Side-chain chemistry at a nanobody interface with cysteine dioxygenase

The site on cysteine dioxygenase considered here posed a problem of mixed chemistry. Its strands and loops placed hydrophobic side chains among charged and polar groups, so a binder had to cover nonpolar surface while compensating any polar atoms it stripped of water. All structures and changes in binding described here came from computation, not from measurement.

Target sequence: MTVHTAIETPANIARLRAFVSDLADLIDQGHDEAAILAGGRVLLKNLIATDDWLPEAFARPSPERYQQYLLHCDSAERFSVVSFVWGPGQSTPVHDHTVWGLVGVLRGAELVESYVREEGALFCTGEGALHAGEVEAVSPSIGDIHRVSNGAQGVSVSIHVYGANIGAVKRATYAHDGTPKPFISGYANSHLPNLWDRSRS

Starting nanobody sequence: QLQLVESGGGLVQAGGSLRLSCTASGSGDSMGWFRQGPGKEREFVASISGSGGFTYYVDSVKGRFTISRDNAKNTLYLQMNSLKSEDTAVYYCAATPWDDPSGTLHWGKGTRVTVSS

Folding the sequences together gives this model.
Amino acid sequence: MTVHTAIETPANIARLRAFVSDLADLIDQGHDEAAILAGGRVLLKNLIATDDWLPEAFARPSPERYQQYLLHCDSAERFSVVSFVWGPGQSTPVHDHTVWGLVGVLRGAELVESYVREEGALFCTGEGALHAGEVEAVSPSIGDIHRVSNGAQGVSVSIHVYGANIGAVKRATYAHDGTPKPFISGYANSHLPNLWDRSRS
Amino acid sequence: QLQLVESGGGLVQAGGSLRLSCTASGSGDSMGWFRQGPGKEREFVASISGSGGFTYYVDSVKGRFTISRDNAKNTLYLQMNSLKSEDTAVYYCAATPWDDPSGTLHWGKGTRVTVSS
Repeated sequence: MTVHTAIETPANIARLRAFVSDLADLIDQGHDEAAILAGGRVLLKNLIATDDWLPEAFARPSPERYQQYLLHCDSAERFSVVSFVWGPGQSTPVHDHTVWGLVGVLRGAELVESYVREEGALFCTGEGALHAGEVEAVSPSIGDIHRVSNGAQGVSVSIHVYGANIGAVKRATYAHDGTPKPFISGYANSHLPNLWDRSRS
Repeated sequence: QLQLVESGGGLVQAGGSLRLSCTASGSGDSMGWFRQGPGKEREFVASISGSGGFTYYVDSVKGRFTISRDNAKNTLYLQMNSLKSEDTAVYYCAATPWDDPSGTLHWGKGTRVTVSS
């Protein structure tokens, strides 16, 4: 039996464990989406304020494409926490989420193009940058369709939180003319960081 | 299948200028330029958003290189001014197709730029 010790977590993984626990408590209070996003924004901003807790295995870029690493999925799939890792020049397709999300940049920067779909056509509604320490929200009710690109010359890493097991959510990418294409993203990793070995933190 | 064809490379003296072009066959998206110098790994040079509203450059070329695009022609440009010998490389156009859920970068075949002293 082979143990994958290269993906064992550093001592400061307690930051992610606390975030997951606090977010679960927030969701357990039965809040509506707006309250979850407001409270979740504070929690995520605190998590990304220090870049010392994410194991290297979940920050590793690929030269082929951006990477999505699952860090935690709630046992009832009420939320998931994902690291997104962007090599130079990498971008997502234009896509939606169908659930609420929070995006927080841990290192580097992201360039975000926002869209709406009206009468089957796709319209750009804005463009902006999201820098390390900053958080932005998405959802069907506040703006769901975007494209995200690496905004740094090196590797960028963002921490995303979604109100579902996002890698299993059936959603869409969009062609230039607004035509949807079925999309299920999955995850690049087969192992999760060990958040629960409190003997080490 | 997205196809990318670069042109405009050549031999130029230090301090000179060149303009590279990359024509895309279709739904080109976020696009960029990379380069690979002799004995070096391929490195990022510049990128531009699909709309052209965002541009980003590696520090070594800031102020000297300008990336731009003409979406009516599906063409990406790199204006290279004040060229230095260390800019000698094969320059590659790269793009992520607009609606490809994989997000995989597609590459052109490259165009050679040689900067002589």

Residues were numbered sequentially along each chain, not by an antibody scheme. Each trial was compared with the template, meaning the best design up to that point.

The first trial, p.Tyr56Arg + p.Asp100Asn, replaced a tyrosine lying against target Gly151, Ala152 and Gln153 and an aspartate grazing target Pro93. The variant showed far poorer predicted binding. No reliable complex emerged, and neither edit could be blamed alone.

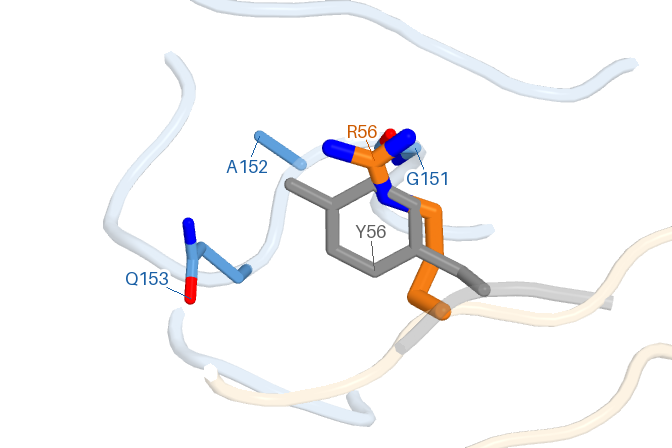
Binder p.Tyr56Arg beside target Gly151, Ala152 and Gln153, with the old side chain gray, the new one orange and target residues blue. In every panel, a dashed line is a polar contact in that particular model; the text follows the consensus of the predictions, so the two can differ.

In p.Asp99Gln + p.Gly103Val, both edits fell in the binder's third hypervariable loop, CDR3. Asp99 had hydrogen-bonded through its backbone to target Thr173 and rested on Ala175, while Gly103 skimmed target Glu64, Arg65, Tyr66 and Ser91. Under these edits, the interface was predicted to become much weaker. The binder could not be placed with confidence; lost charge or lost glycine flexibility might have contributed.

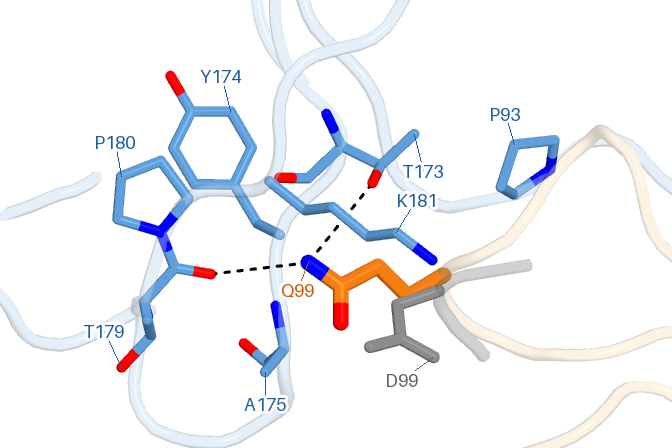
Binder p.Asp99Gln near target Thr173, Tyr174, Ala175 and Lys181.

The edit p.Pro101Val removed a proline seated against target Thr173 and Phe183. In short, the prediction was worse binding. The bound arrangement was uncertain, so no new contacts could explain the decline.

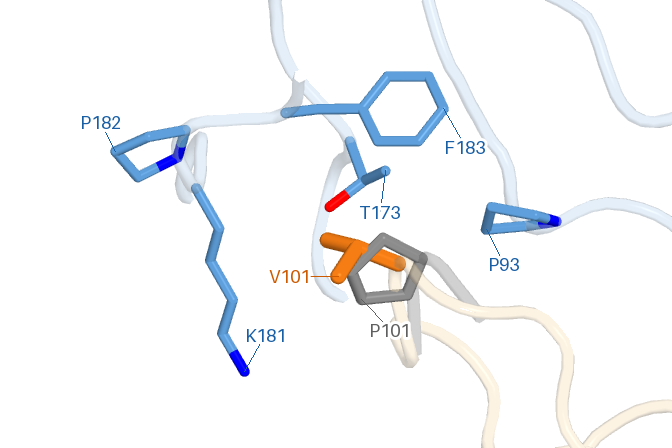
Binder p.Pro101Val near target Thr173, Lys181 and Phe183.

The pair p.Tyr56Gln + p.Pro101Leu revisited that proline and the tyrosine on the target's Gly151 to Gln153 loop. The change seemed to do little to modelled binding, and the starting design remained the template. Gln56 hydrogen-bonded to the backbone of target Gly151, Leu101 kept the proline's partners, and binder Ser27 reached target His176. Neither original residue appeared indispensable, although opposing effects could have cancelled.

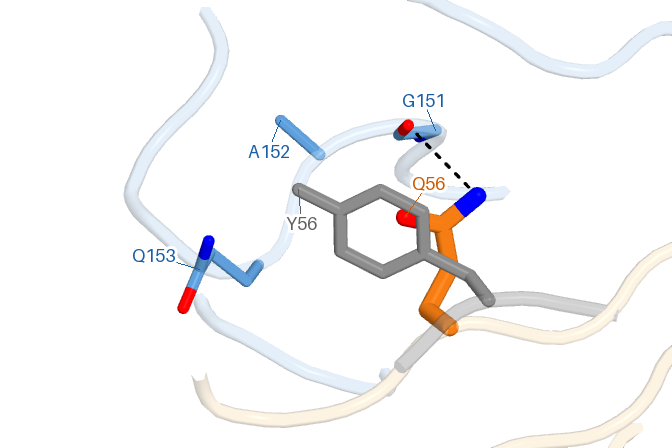
Binder p.Tyr56Gln beside target Gly151, Ala152 and Gln153.

Next, p.Thr104Ala shortened a CDR3 residue in marginal contact with target Glu64 and Arg65. It seemed to enhance predicted affinity greatly and entered the template. Alanine touched the same residues just as lightly, leaving the gain unexplained by contacts. Possibly a small, unbranched residue eased the loop between binder Ser102 and Leu105, whose backbones bonded to this part of the target.

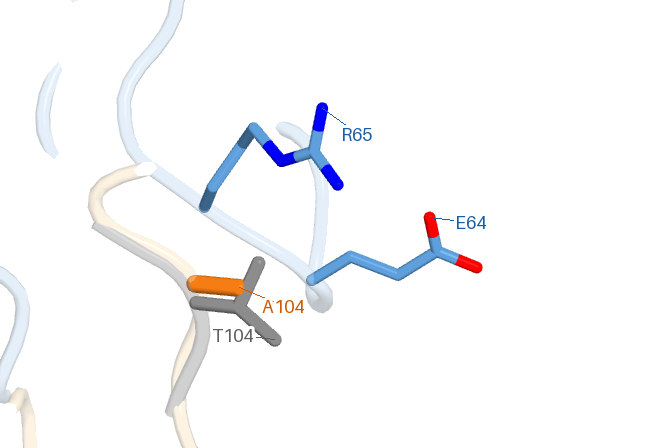
Binder p.Thr104Ala beside target Glu64 and Arg65.

The edit p.Ser30Pro altered the first hypervariable loop. This serine had initially hydrogen-bonded to target Ser91, but in the current template only brushed Ser91, Arg147 and Ser149. The variant showed better computed binding and was carried forward. Proline settled against target Ser91 and Arg147, and binder Tyr56 regained contact with target Ala152. The compact ring probably supplied a close fit and may have stiffened the loop.

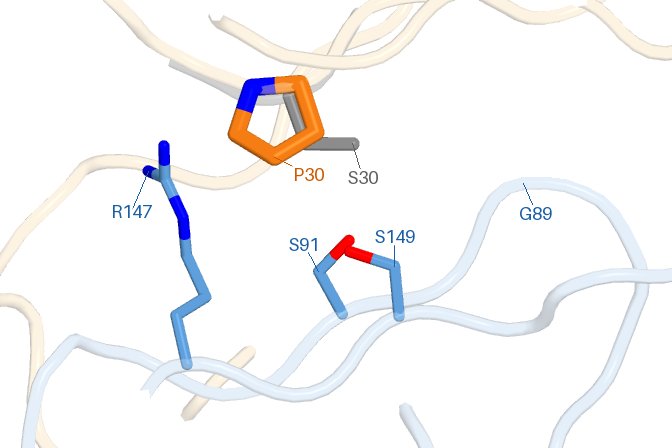
Binder p.Ser30Pro near target Ser91, Arg147 and Ser149.

With p.Ser49Lys, a long cationic side chain replaced a serine that scarcely reached target Leu111 and Glu127. Under this edit, the interface was expected to become much weaker. Lysine lay against target Leu111 and Ser149 and formed a salt bridge with Glu113, but also approached the positive Arg147. Binder Gly28 and Pro30 lost their hold on that arginine, while binder Asp29 paired with it and came near the like-charged Glu113. Repulsion and rearrangement plausibly outweighed the new salt bridges.

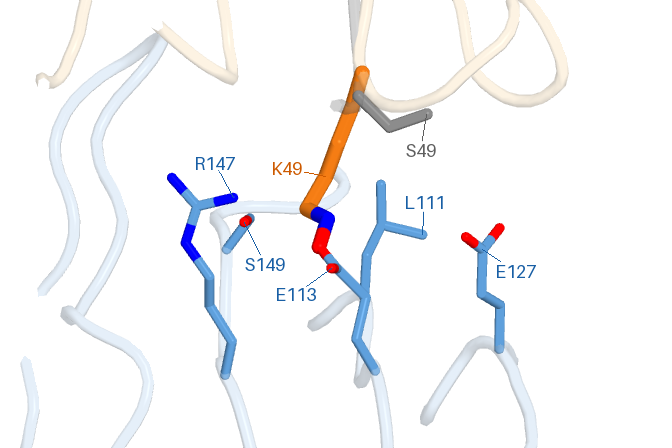
Binder p.Ser49Lys among target Leu111, Glu113, Glu127 and Arg147.

The edit p.Asp100Arg reversed the charge of a residue that only grazed target Pro93. Put briefly, far worse binding was predicted. Arginine found no new partner, while binder Pro101 parted from target Thr173 and binder Leu105 from target Gln90. The aspartate may have supported the loop's shape or charge balance, which would also fit the earlier trial containing Asn100.

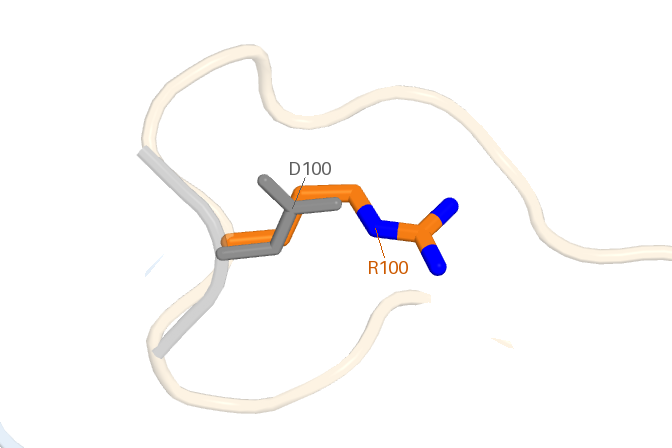
Binder p.Asp100Arg, with no target residue close enough to be drawn.

The edit p.Pro30Arg exchanged the proline resting on target Ser91 and Arg147. This change seemed to hurt modelled binding severely. Arginine hydrogen-bonded to target Ser149 and the backbone of Asn150, and the backbone of binder Thr96 bonded to target Arg147. However, binder Trp98 lost its packing against target Leu122 and Arg147, suggesting that added hydrogen bonds did not repay a disturbed fit.

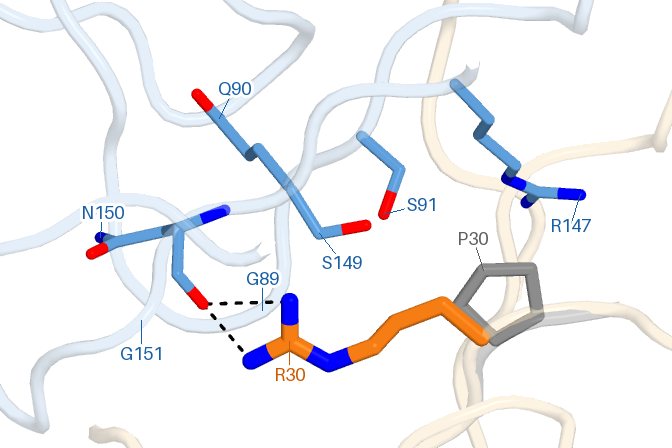
Binder p.Pro30Arg near target Ser91, Arg147, Ser149 and Asn150.

The pair p.Gly28Asn + p.Asp29Tyr changed a glycine whose backbone bonded to target Arg147 and an aspartate at that arginine's fringe. Together they seemed to enhance predicted affinity, and both joined the template. The new residues made the same contacts as the old. Elsewhere, binder Asp99 took over from Pro101 in packing against target Thr173, and binder Leu105 left target Gln90. These shifts did not clearly explain the gain, and neither edit could be credited alone.

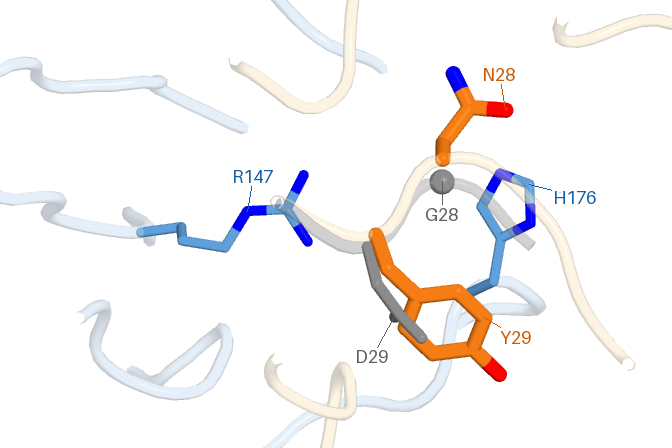
Binder p.Gly28Asn + p.Asp29Tyr near target Arg147 and His176.

The edit p.Tyr29Phe removed the hydroxyl from a ring in slight contact with target Arg147. The variant showed essentially unchanged computed binding, so tyrosine stayed. Phenylalanine made the same glancing contact, implying that the hydroxyl contributed little.

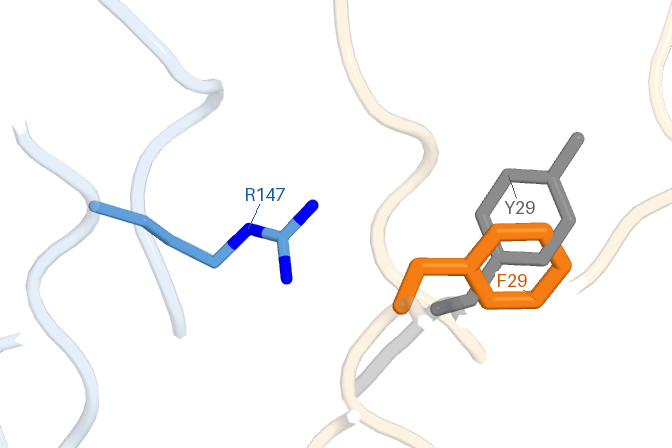
Binder p.Tyr29Phe beside target Arg147.

In p.Pro97Leu, the residue replaced was a CDR3 proline that lightly touched target Pro93. Under this edit, the modelled interface became neither clearly stronger nor weaker, and the template was retained. Leucine was equally peripheral, suggesting that the proline ring was not required here.

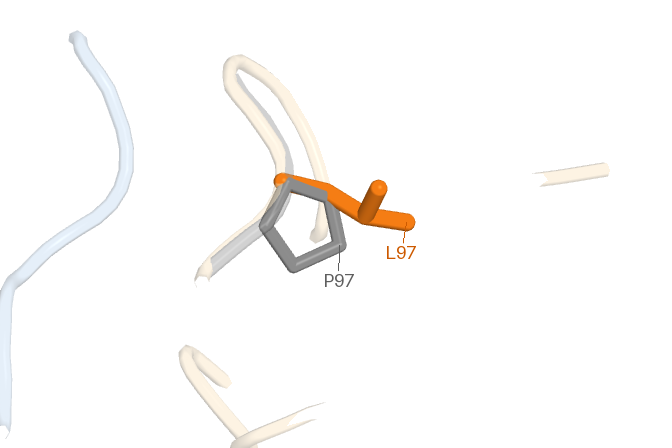
Binder p.Pro97Leu, with no target residue near enough to be shown.

The pair p.Pro30Trp + p.Ser47Leu enlarged both the proline against target Ser91 and Arg147 and a serine skimming target Gly89. The prediction, in short, was far worse binding. No dependable bound arrangement was obtained. Crowding at binder position 30 would agree with the arginine result, but Leu47 might also have been responsible.

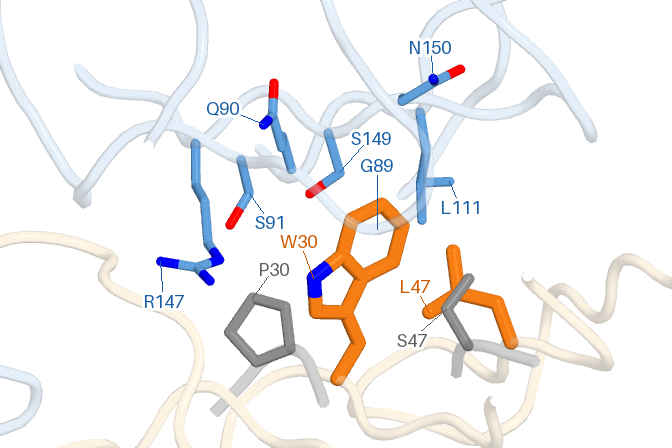
Binder p.Pro30Trp + p.Ser47Leu near target Gly89, Ser91, Arg147 and Ser149.

With p.Pro97Met + p.Trp98Phe, the proline near target Pro93 changed along with its neighbour. That tryptophan had shared a main-chain hydrogen bond with target Val94 and nestled among Val94, Tyr115, Leu122, Arg147, Ala175 and His176. The change seemed to hurt predicted binding greatly. Phenylalanine kept these partners, although binder Phe44 lost packing against target Gly89, as did binder Asp99 against target Thr173. Since leucine had been tolerated at position 97, the smaller aromatic ring was the likelier cause, though it was not tested alone.

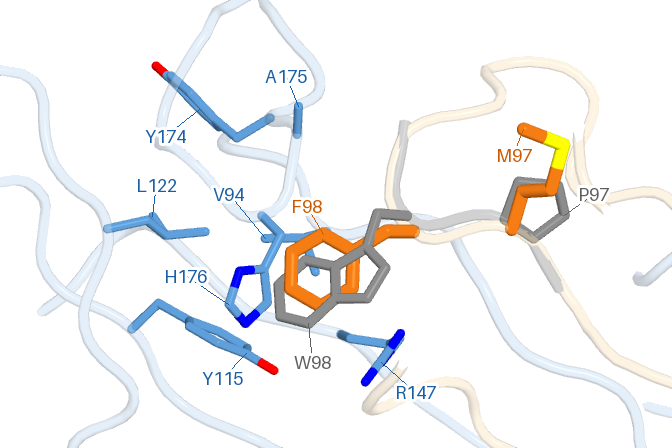
Binder p.Pro97Met + p.Trp98Phe with target Val94, Tyr115, Leu122, Arg147 and His176.

The edit p.Phe54Ile replaced a ring lying across the target's strand residues Leu111 and Glu127. It seemed to diminish computed affinity sharply. Isoleucine retained Leu111 but lost Glu127, and a new hydrogen bond from binder Tyr56 to the backbone of target Gly151 did not compensate. A broad, flat ring probably spanned this surface better than a branched chain.

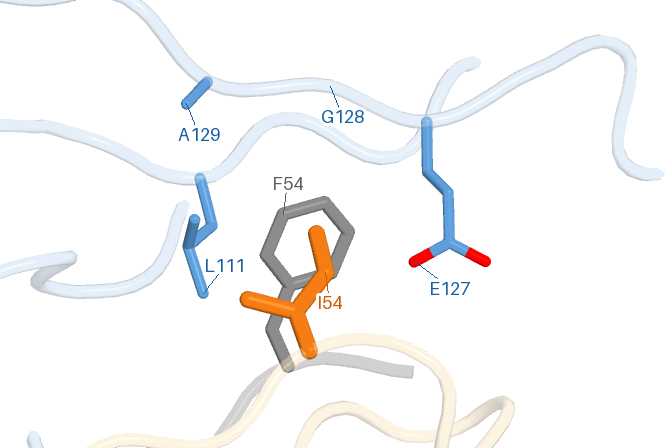
Binder p.Phe54Ile beside target Leu111, Glu127 and Gly128.

The edit p.Trp98Leu changed only the tryptophan in the pocket around target Val94. The variant showed far poorer predicted binding. Leucine preserved the main-chain bond and contact with target Val94, Arg147 and His176, but no longer reached Tyr115, Leu122 or Ala175. Among other shifts, binder Asn28 lost its bond to target Arg147. As the phenylalanine trial had suggested, the pocket apparently needed the full indole ring.

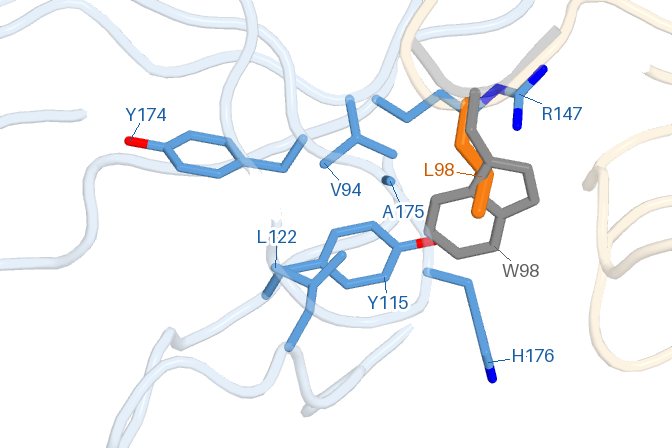
Binder p.Trp98Leu among target Val94, Tyr115, Leu122, Arg147, Ala175 and His176.

The best design overall carried p.Gly28Asn + p.Asp29Tyr + p.Ser30Pro + p.Thr104Ala. Its interface was modelled with confidence, and it was predicted to bind far better than the starting nanobody.

Final sequence: QLQLVESGGGLVQAGGSLRLSCTASGSNYPMGWFRQGPGKEREFVASISGSGGFTYYVDSVKGRFTISRDNAKNTLYLQMNSLKSEDTAVYYCAATPWDDPSGALHWGKGTRVTVSS

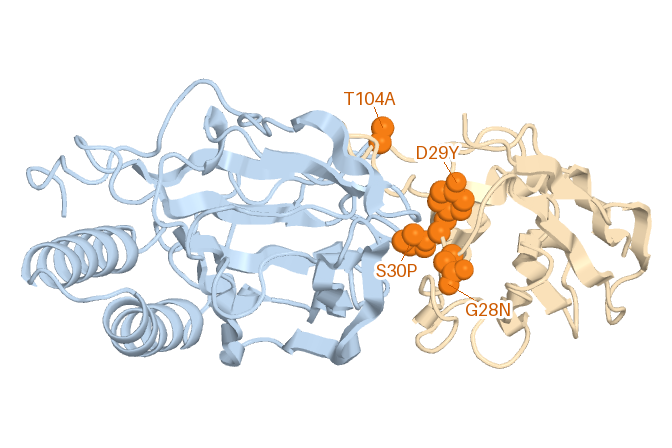
The final complex, with the target pale blue, the binder pale orange and side chains differing from the start as orange spheres.

Taken together, the predictions favored large aromatic anchors on the binder: Trp98 in the pocket around target Val94, and Phe54 across target Leu111 and Glu127. Around them, the backbones of binder Asn28, Asp99, Ser102 and Leu105 bonded to target Arg147, Thr173, Arg65 and Glu64, respectively. Binder Asp99 also formed a salt bridge with target Lys181, while binder Phe44 and Tyr56 covered the target loops bearing Pro88 and Gly151.

The predicted gains came from beside the anchors, through compact proline at binder position 30, small alanine at 104, and Asn28 together with an aromatic residue at 29. Aspartate was best retained at 100, whereas leucine at 97, or Gln56 together with Leu101, was tolerated. The models disfavored smaller anchors, valine at 101, bulky residues at 30, and long cationic side chains at 30, 49 or 100, even where these brought new hydrogen bonds or salt bridges.